Substitutions in a nanobody directed at a bacterial endonuclease

The target, a bacterial endonuclease: MWFCYIVKCSDSSYYVGITKDLESRVSEHNAGYGSAYTAARRPVRLLWYEEHETRSSATKREGQIKRWRRAQKETLIAERSHSPV

The starting binder, a nanobody (VHH): QVQLVESGGRLVQTGGSLRLSCAASGDTLRGYMVGWFRQAPGKEREFVAAIVWIFGLTYYADSVAGRFTISRDNAKNTVALQMNSLKPEDTAIYYCAARQLRSPTREYAYWGQGTQVTVSS

In silico complex, binder last:
């Protein structure tokens, strides 16, 4: 299972990434070795994620979201619906 | 190894409000996503709401969005479902369920026994 995710940084900017473990990755960001961008903007908090069966699928989604304007990211974050399998 | 017990289900009037509680024991909910599901007579069990415990992220089915609110209480290891503007179609047995965040599937492995909510006209 892969995750594509969005965190909100301390300056209200968004950071988009992928991981296999959301808890570990958010902890890495808040410990200062997730990325240079988030290390300078701690603390971060998770706002959104999406489950993907493959790394390739998650990577494609990450690239798509990274190109979005802020308003598009905010629309995605606000549209949260979850259905059990 | 988490055990879940729901409470708070009862008969209420249309337009009324009700708060359900889900108490967890045997483990902390820190590593879990906790959900509410419901099943009406003759229907399949359906998703209502969920919270990812450690992050506080919430999810709602379209049919309850804006009317129901899921929340957590870290000190009590409990999850609550505040149900407002209740309708007869909200009548169901409500189940609390949990899944581990590290699970490779979206299946909820731990279930309570359910609490009955009945909404009358």
């Amino acid at each position: 299972m892969w995750f594509c995710y969005i965190v909100k940084c301390s300056d209200s900017s968004y950071y988009v990434g992928i991981t296999k473990d959301l808890e570990s990755r958010v902890s890495e960001h808040n410990a200062g070795y997730g990325s240079a961008y988030t290390a300078a903007r701690r603390p971060v908090r998770l706002l959104w994620y999406e489950e993907h069966e493959t790394r390739s699928s998650a990577t494609k989604r990450e690239g798509q979201i990274k190109r979005w304007r802020r308003a598009q990211k905010e629309t995605l974050i606000a549209e949260r619906s979850h259905s059990p399998v | 190894q988490v055990q879940l017990v729901e409470s708070g289900g009862r008969l209420v009037q249309t337009g009324g409000s009700l708060r359900l509680s889900c108490a967890a024991s045997g483990d902390t909910l820190r590593g879990y996503m906790v959900g509410w599901f419901r099943q009406a007579p003759g229907k399949e069990r359906e998703f209502v709401a969920a919270i990812v415990w450690i992050f506080g992220l919430t999810y709602y089915a379209d049919s309850v969005a804006g009317r129901f609110t899921i929340s957590r209480d870290n000190a009590k290891n409990t999850v609550a479902l505040q149900m407002n503007s209740l309708k007869p179609e909200d009548t169901a047995i409500y189940y609390c369920a949990a899944r581990q965040l590290r699970s490779p599937t979206r299946e909820y492995a731990y279930w309570g026994q359910g609490t009955q909510v009945t909404v009358s006209s």

The site on the target includes strand residues Phe3, Leu46 to Tyr49 and Glu51, helical residues Leu22, Glu23 and Val26 with the preceding loop residue Asp21, and the C-terminal stretch from Arg80 to Val85. Numbering runs sequentially along each chain, without an antibody scheme.

All structures and binding changes here are computed, not measured. Each mutant is made from, and compared with, the best design so far, called the reference. The first reference is the starting nanobody, which cannot be placed on the target with confidence.

Problem. Can L57Y, in the binder's CDR2, be regarded as beneficial for engaging the target?

Solution. No, it is predicted to be detrimental, and Leu57 stays. Tyrosine is larger and more polar than leucine, but neither design has a reliable binding position, so contacts cannot explain the result.

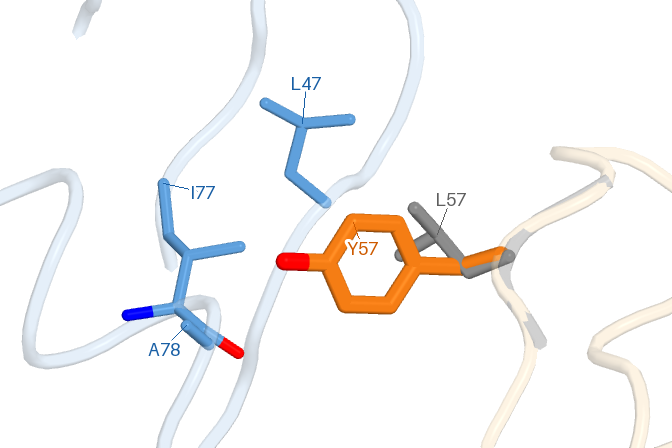
L57Y near target Leu47, Ile77 and Ala78, with the old binder overlaid on the new pose, the old side chain gray, the new one orange and target residues blue. Throughout, dashed lines are the polar contacts of just the one model drawn; the text goes by what most predictions agree on, which may be fewer bonds.

Problem. Would the binder bind better or worse after M33H in CDR1 and R106L in CDR3?

Solution. Worse, by prediction, and neither is kept. One brings in a polar ring and the other removes a positive charge. With both designs uncertainly placed, we can blame no particular contact or substitution.

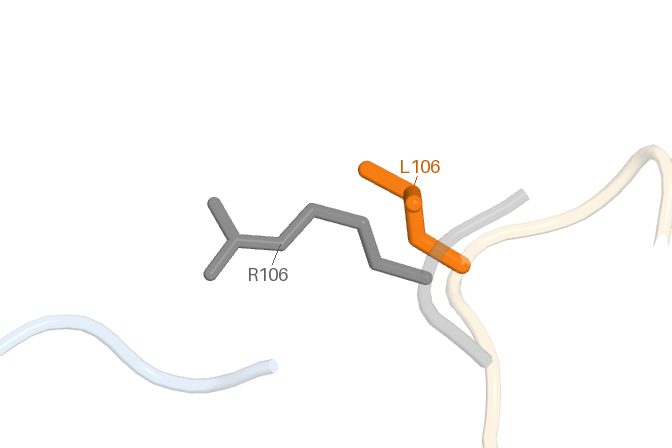
R106L, with the old binder overlaid on the new pose and no target residue near enough to draw.

Problem. Would a mutant with R30K in CDR1 and Y59L in CDR2 bind better or worse than the reference?

Solution. It is expected to bind worse, so the reference stands. The pair keeps a charge and removes an aromatic ring, but there is still no dependable interface to interpret.

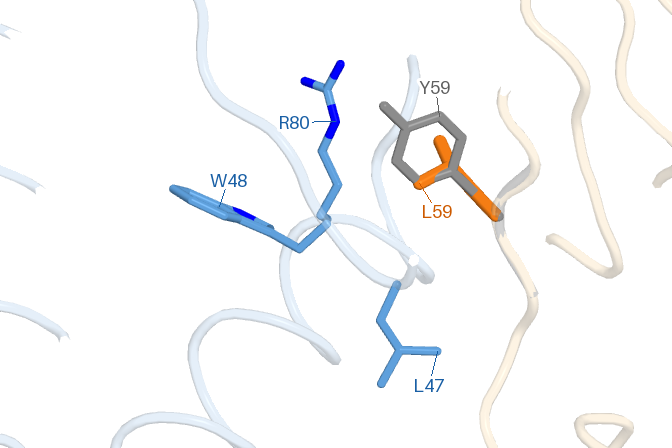
Y59L near target Leu47, Trp48 and Arg80, with the old binder overlaid on the new pose.

Problem. Gain, loss or no change from R102K in CDR3?

Solution. A predicted gain, and this mutant becomes the reference. The nanobody now takes a definite position, with Lys102 resting against target Asp21 in a salt bridge. Arginine is positive too, so the advantage may lie in how lysine's shorter side chain and compact tip fit beside this carboxylate.

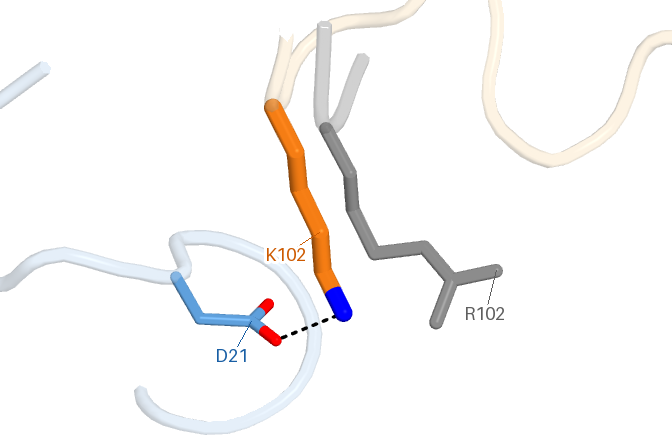
R102K beside target Asp21.

Problem. Say we engineer R106H into CDR3. Gain, loss or no real change in binding?

Solution. A large predicted loss, so Arg106 stays. The arginine lies against target Glu51, forms a salt bridge with its side chain and hydrogen bonds to its backbone. Histidine, shorter and mostly neutral, probably cannot do all this, and the binder's placement becomes uncertain.

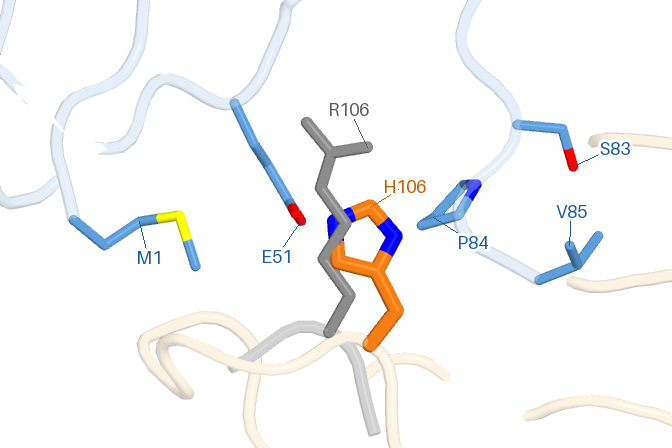
R106H with target Met1, Glu51 and Ser83 to Val85.

Problem. Should L57V, in CDR2, go into an affinity-maturation round?

Solution. No; it is predicted to undermine binding severely. Leu57 nestles against target Leu46, Leu47 and Tyr49, whereas the valine mutant finds no convincing position. Valine may be too short for this hydrophobic patch. Tyrosine also fares worse, though in the starting design, which suggests that leucine's size and shape both matter.

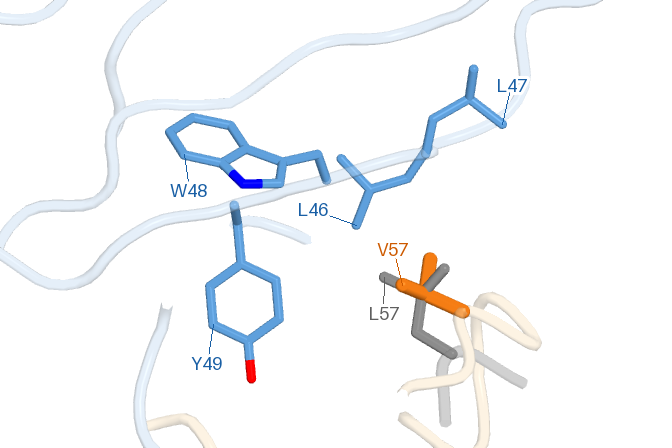
L57V with target Leu46, Leu47, Trp48 and Tyr49.

Problem. Can R106N, in CDR3, be regarded as beneficial?

Solution. No, it is computed to be detrimental and is set aside. Asparagine can donate hydrogen bonds but lacks the length and charge that Arg106 offers target Glu51. The mutant has no reliable placement, so polarity alone appears insufficient.

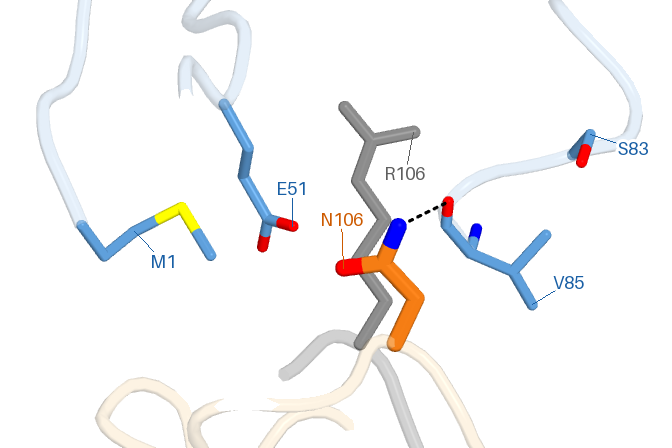
R106N with target Met1, Glu51, Ser83 and Val85.

Problem. Would the binder bind better or worse after M33I in CDR1 and Y108F in CDR3?

Solution. Better, by prediction, and both enter the reference. Met33 touches target His82, while Ile33 touches target Pro84. The ring at binder position 108 shifts its contact from target Pro84 to Val85, and binder Ala50 gains a contact with that proline. A branched side chain and a ring without its hydroxyl may suit this nonpolar tail, but the credit cannot be divided between them.

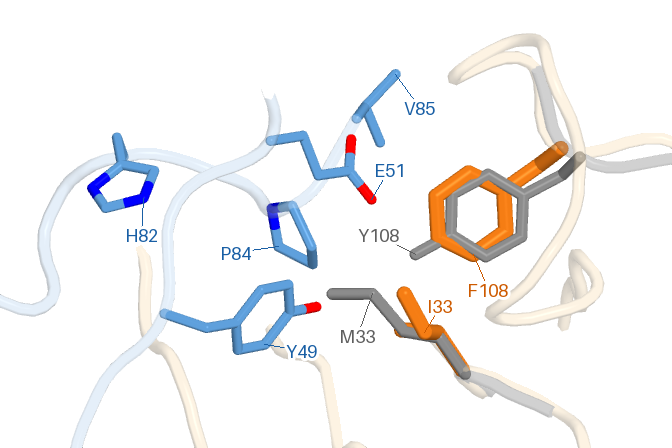
M33I and Y108F with target Tyr49, Glu51, His82, Pro84 and Val85.

Problem. Would the CDR1 mutant I33T bind better or worse than the reference?

Solution. It is modelled as worse, so Ile33 remains. Threonine keeps the branching but is smaller and polar. It gives up the contact with target Pro84 and only grazes target Tyr49, and binder Ala50 loses the proline too. Poorer packing around the tail is a plausible cause.

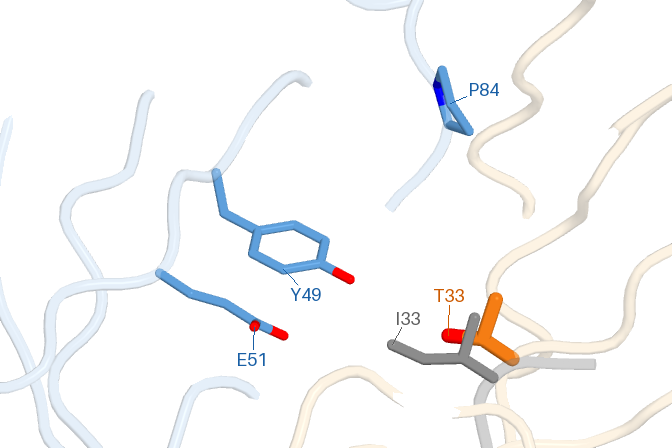
I33T with target Tyr49, Glu51 and Pro84.

Problem. Gain, loss or no change from F55S in CDR2?

Solution. A large predicted loss, and Phe55 stays. Its ring spans target Leu22, Glu23 and Val26 on the helix and Leu46 on the strand. Small, polar serine presumably leaves this largely hydrophobic surface unfilled, and the complex is no longer well defined.

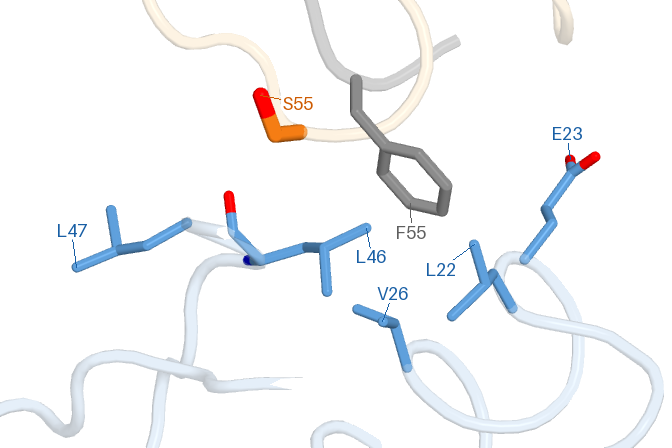
F55S with target Leu22, Glu23, Val26, Leu46 and Leu47.

Problem. Say we engineer Y59F into CDR2 and R106Y into CDR3. Gain, loss or no real change?

Solution. A large computed loss, and neither is kept. In the reference, Tyr59 lies against target Arg80 and Pro84, while Arg106 holds target Glu51 and touches Val85. The mutant cannot be placed reliably. The missing charge is a likely contributor, given the other substitutions of Arg106, but the effect of Y59F alone is unknown.

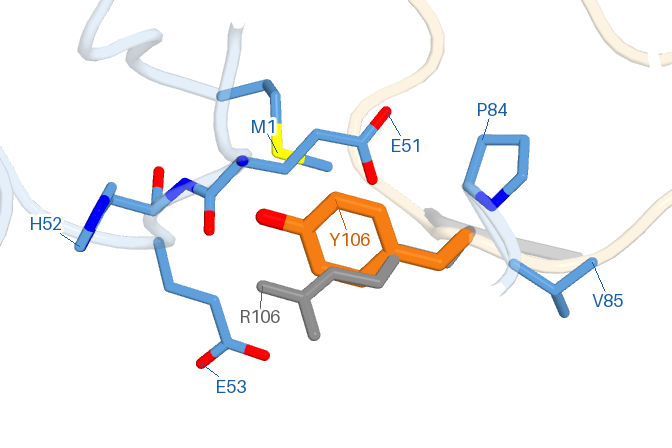
R106Y overlaid on the earlier design's pose, near target Met1, Glu51 to Glu53, Pro84 and Val85.

Problem. Should F108M, in CDR3, go into an affinity-maturation round?

Solution. It is optional; predicted binding is about the same, and the reference keeps Phe108. Methionine preserves the contact with target Val85, suggesting that a flexible nonpolar chain can stand in for the ring. Binder Leu101 also reaches target Leu22, without a net benefit.

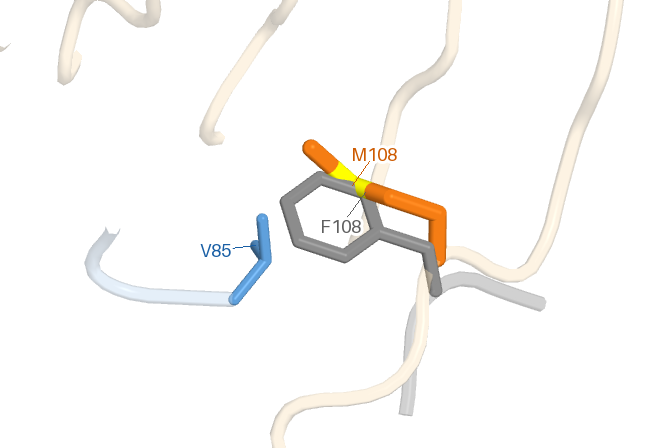
F108M beside target Val85.

Problem. Can L101G, in CDR3, be regarded as beneficial for engaging the target?

Solution. No, it is predicted to be detrimental, so Leu101 stays. Leucine rests on target Tyr49, whereas glycine merely brushes target Phe3. Removing the side chain probably costs hydrophobic packing and may also loosen the loop.

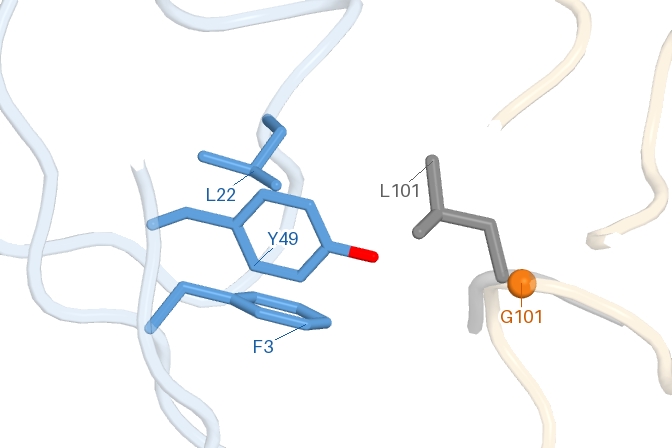
L101G with target Phe3, Leu22 and Tyr49.

Problem. Would the binder bind better or worse after F55I in CDR2?

Solution. Far worse, by prediction, and Phe55 is retained. Its packing against target Leu22, Glu23, Val26 and Leu46 gives way to an uncertain placement. Since isoleucine fares badly as serine does, hydrophobicity alone seems inadequate, and the ring's breadth and reach probably matter.

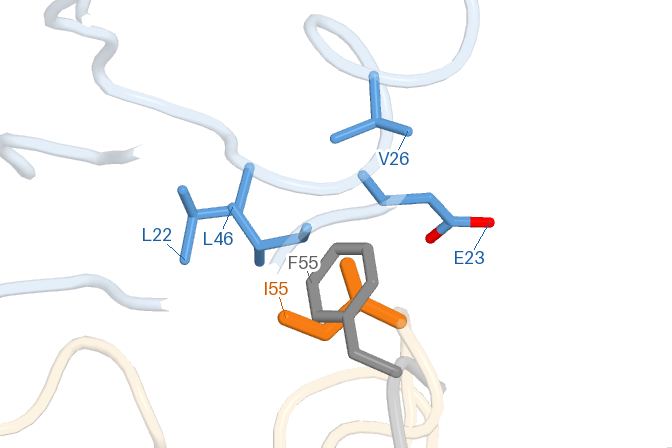
F55I with target Leu22, Glu23, Val26 and Leu46.

Problem. Would a mutant with F55E in CDR2 and L101S in CDR3 bind better or worse than the reference?

Solution. It is expected to bind far worse and is dropped. Glutamate would put a negative charge where Phe55 meets hydrophobic residues and target Glu23, while serine removes the leucine covering target Tyr49. No trustworthy arrangement emerges, and either substitution could contribute.

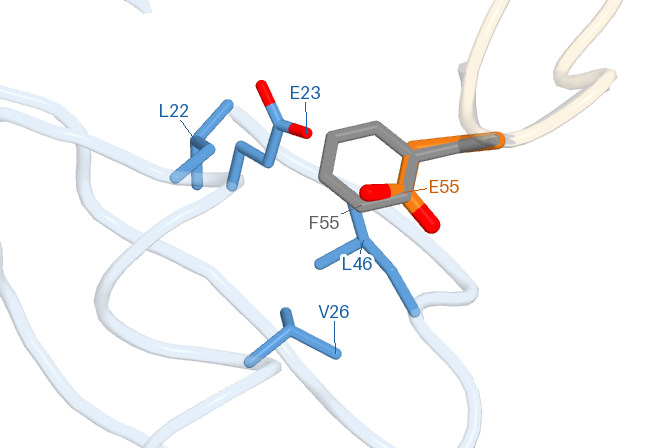
F55E overlaid on the earlier design's pose, near target Leu22, Glu23, Val26 and Leu46.

Problem. Gain, loss or no change from I54T in CDR2?

Solution. A predicted gain, giving a new reference. Ile54 simply leans on target Glu23; Thr54 keeps that contact and adds a hydrogen bond. A hydroxyl plausibly suits this acidic neighbour better than a hydrocarbon does. Elsewhere, binder Leu101 gains target Leu22, although binder Arg30 loses its salt bridge to target Glu23 and the binder's framework residue Phe47 loses touch with target Ser83.

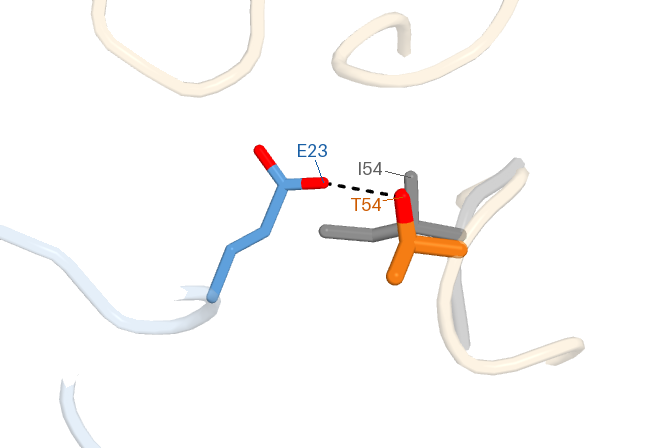
I54T beside target Glu23.

Problem. Say we engineer R106Y alone into CDR3. Gain, loss or no real change?

Solution. A large predicted loss, so Arg106 stays. Tyrosine lies against target Met1, Glu51 and Glu53, but makes neither the salt bridge nor the backbone hydrogen bond to Glu51. Broader packing apparently cannot replace those polar interactions.

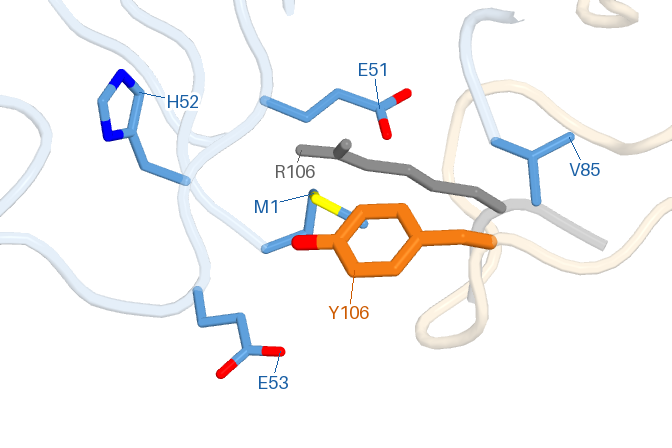
R106Y with target Met1, Glu51 to Glu53 and Val85.

Problem. Should R99K, in CDR3, go into an affinity-maturation round?

Solution. No; it is predicted to weaken binding, and Arg99 is kept. Both side chains form a salt bridge with target Glu51, so the contacts do not explain the difference. The exchange that helps at binder position 102 hurts here.

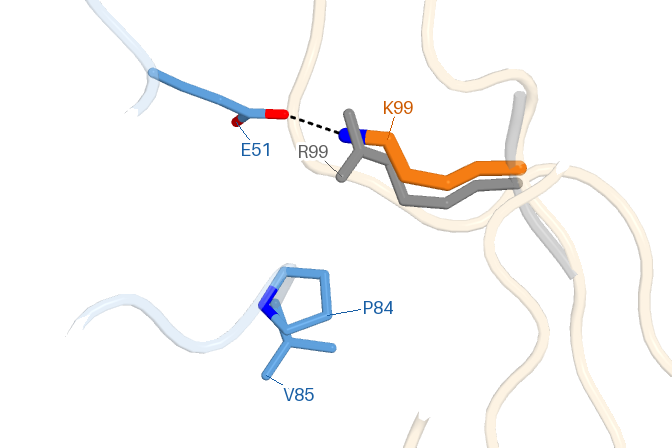
R99K with target Glu51, Pro84 and Val85.

The best design overall carries M33I, I54T, R102K and Y108F. It has a confidently modelled interface and is predicted to bind far better than the starting nanobody.

Its sequence: QVQLVESGGRLVQTGGSLRLSCAASGDTLRGYIVGWFRQAPGKEREFVAAIVWTFGLTYYADSVAGRFTISRDNAKNTVALQMNSLKPEDTAIYYCAARQLKSPTREFAYWGQGTQVTVSS

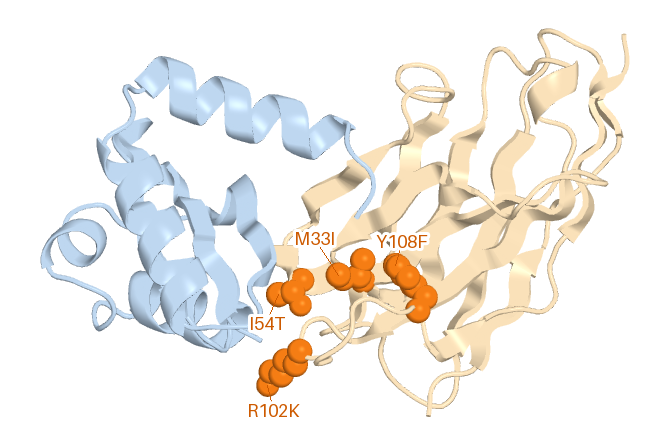
The whole final complex, with the target pale blue, the binder pale orange and the side chains that differ from the start as orange spheres.

What does this target want from a binder? The predictions favor hydrophobic side chains of the right shape across its helix and strands. Binder Phe55 lays an aromatic ring over target Leu22, Glu23, Val26 and Leu46. Binder Leu57 covers target Leu46, Leu47 and Tyr49, and binder Leu101 meets target Phe3, Leu22 and Tyr49, with binder Val52 also touching that tyrosine.

Around this patch, they favor a particular partner for each acidic residue: lysine at binder position 102 for target Asp21, threonine at 54 for target Glu23, and arginines at 99 and 106 for target Glu51.

The target's C-terminal stretch is met by binder Phe47, Ala50 and Tyr59. Isoleucine is preferred to threonine at binder position 33, and phenylalanine and methionine serve about equally at 108, although neither position is among the final design's main contacts.

The predictions argue most strongly against replacing Arg106, removing the ring of Phe55 or shortening Leu57. They also disfavor stripping away the side chain of Leu101, and treating lysine and arginine as interchangeable.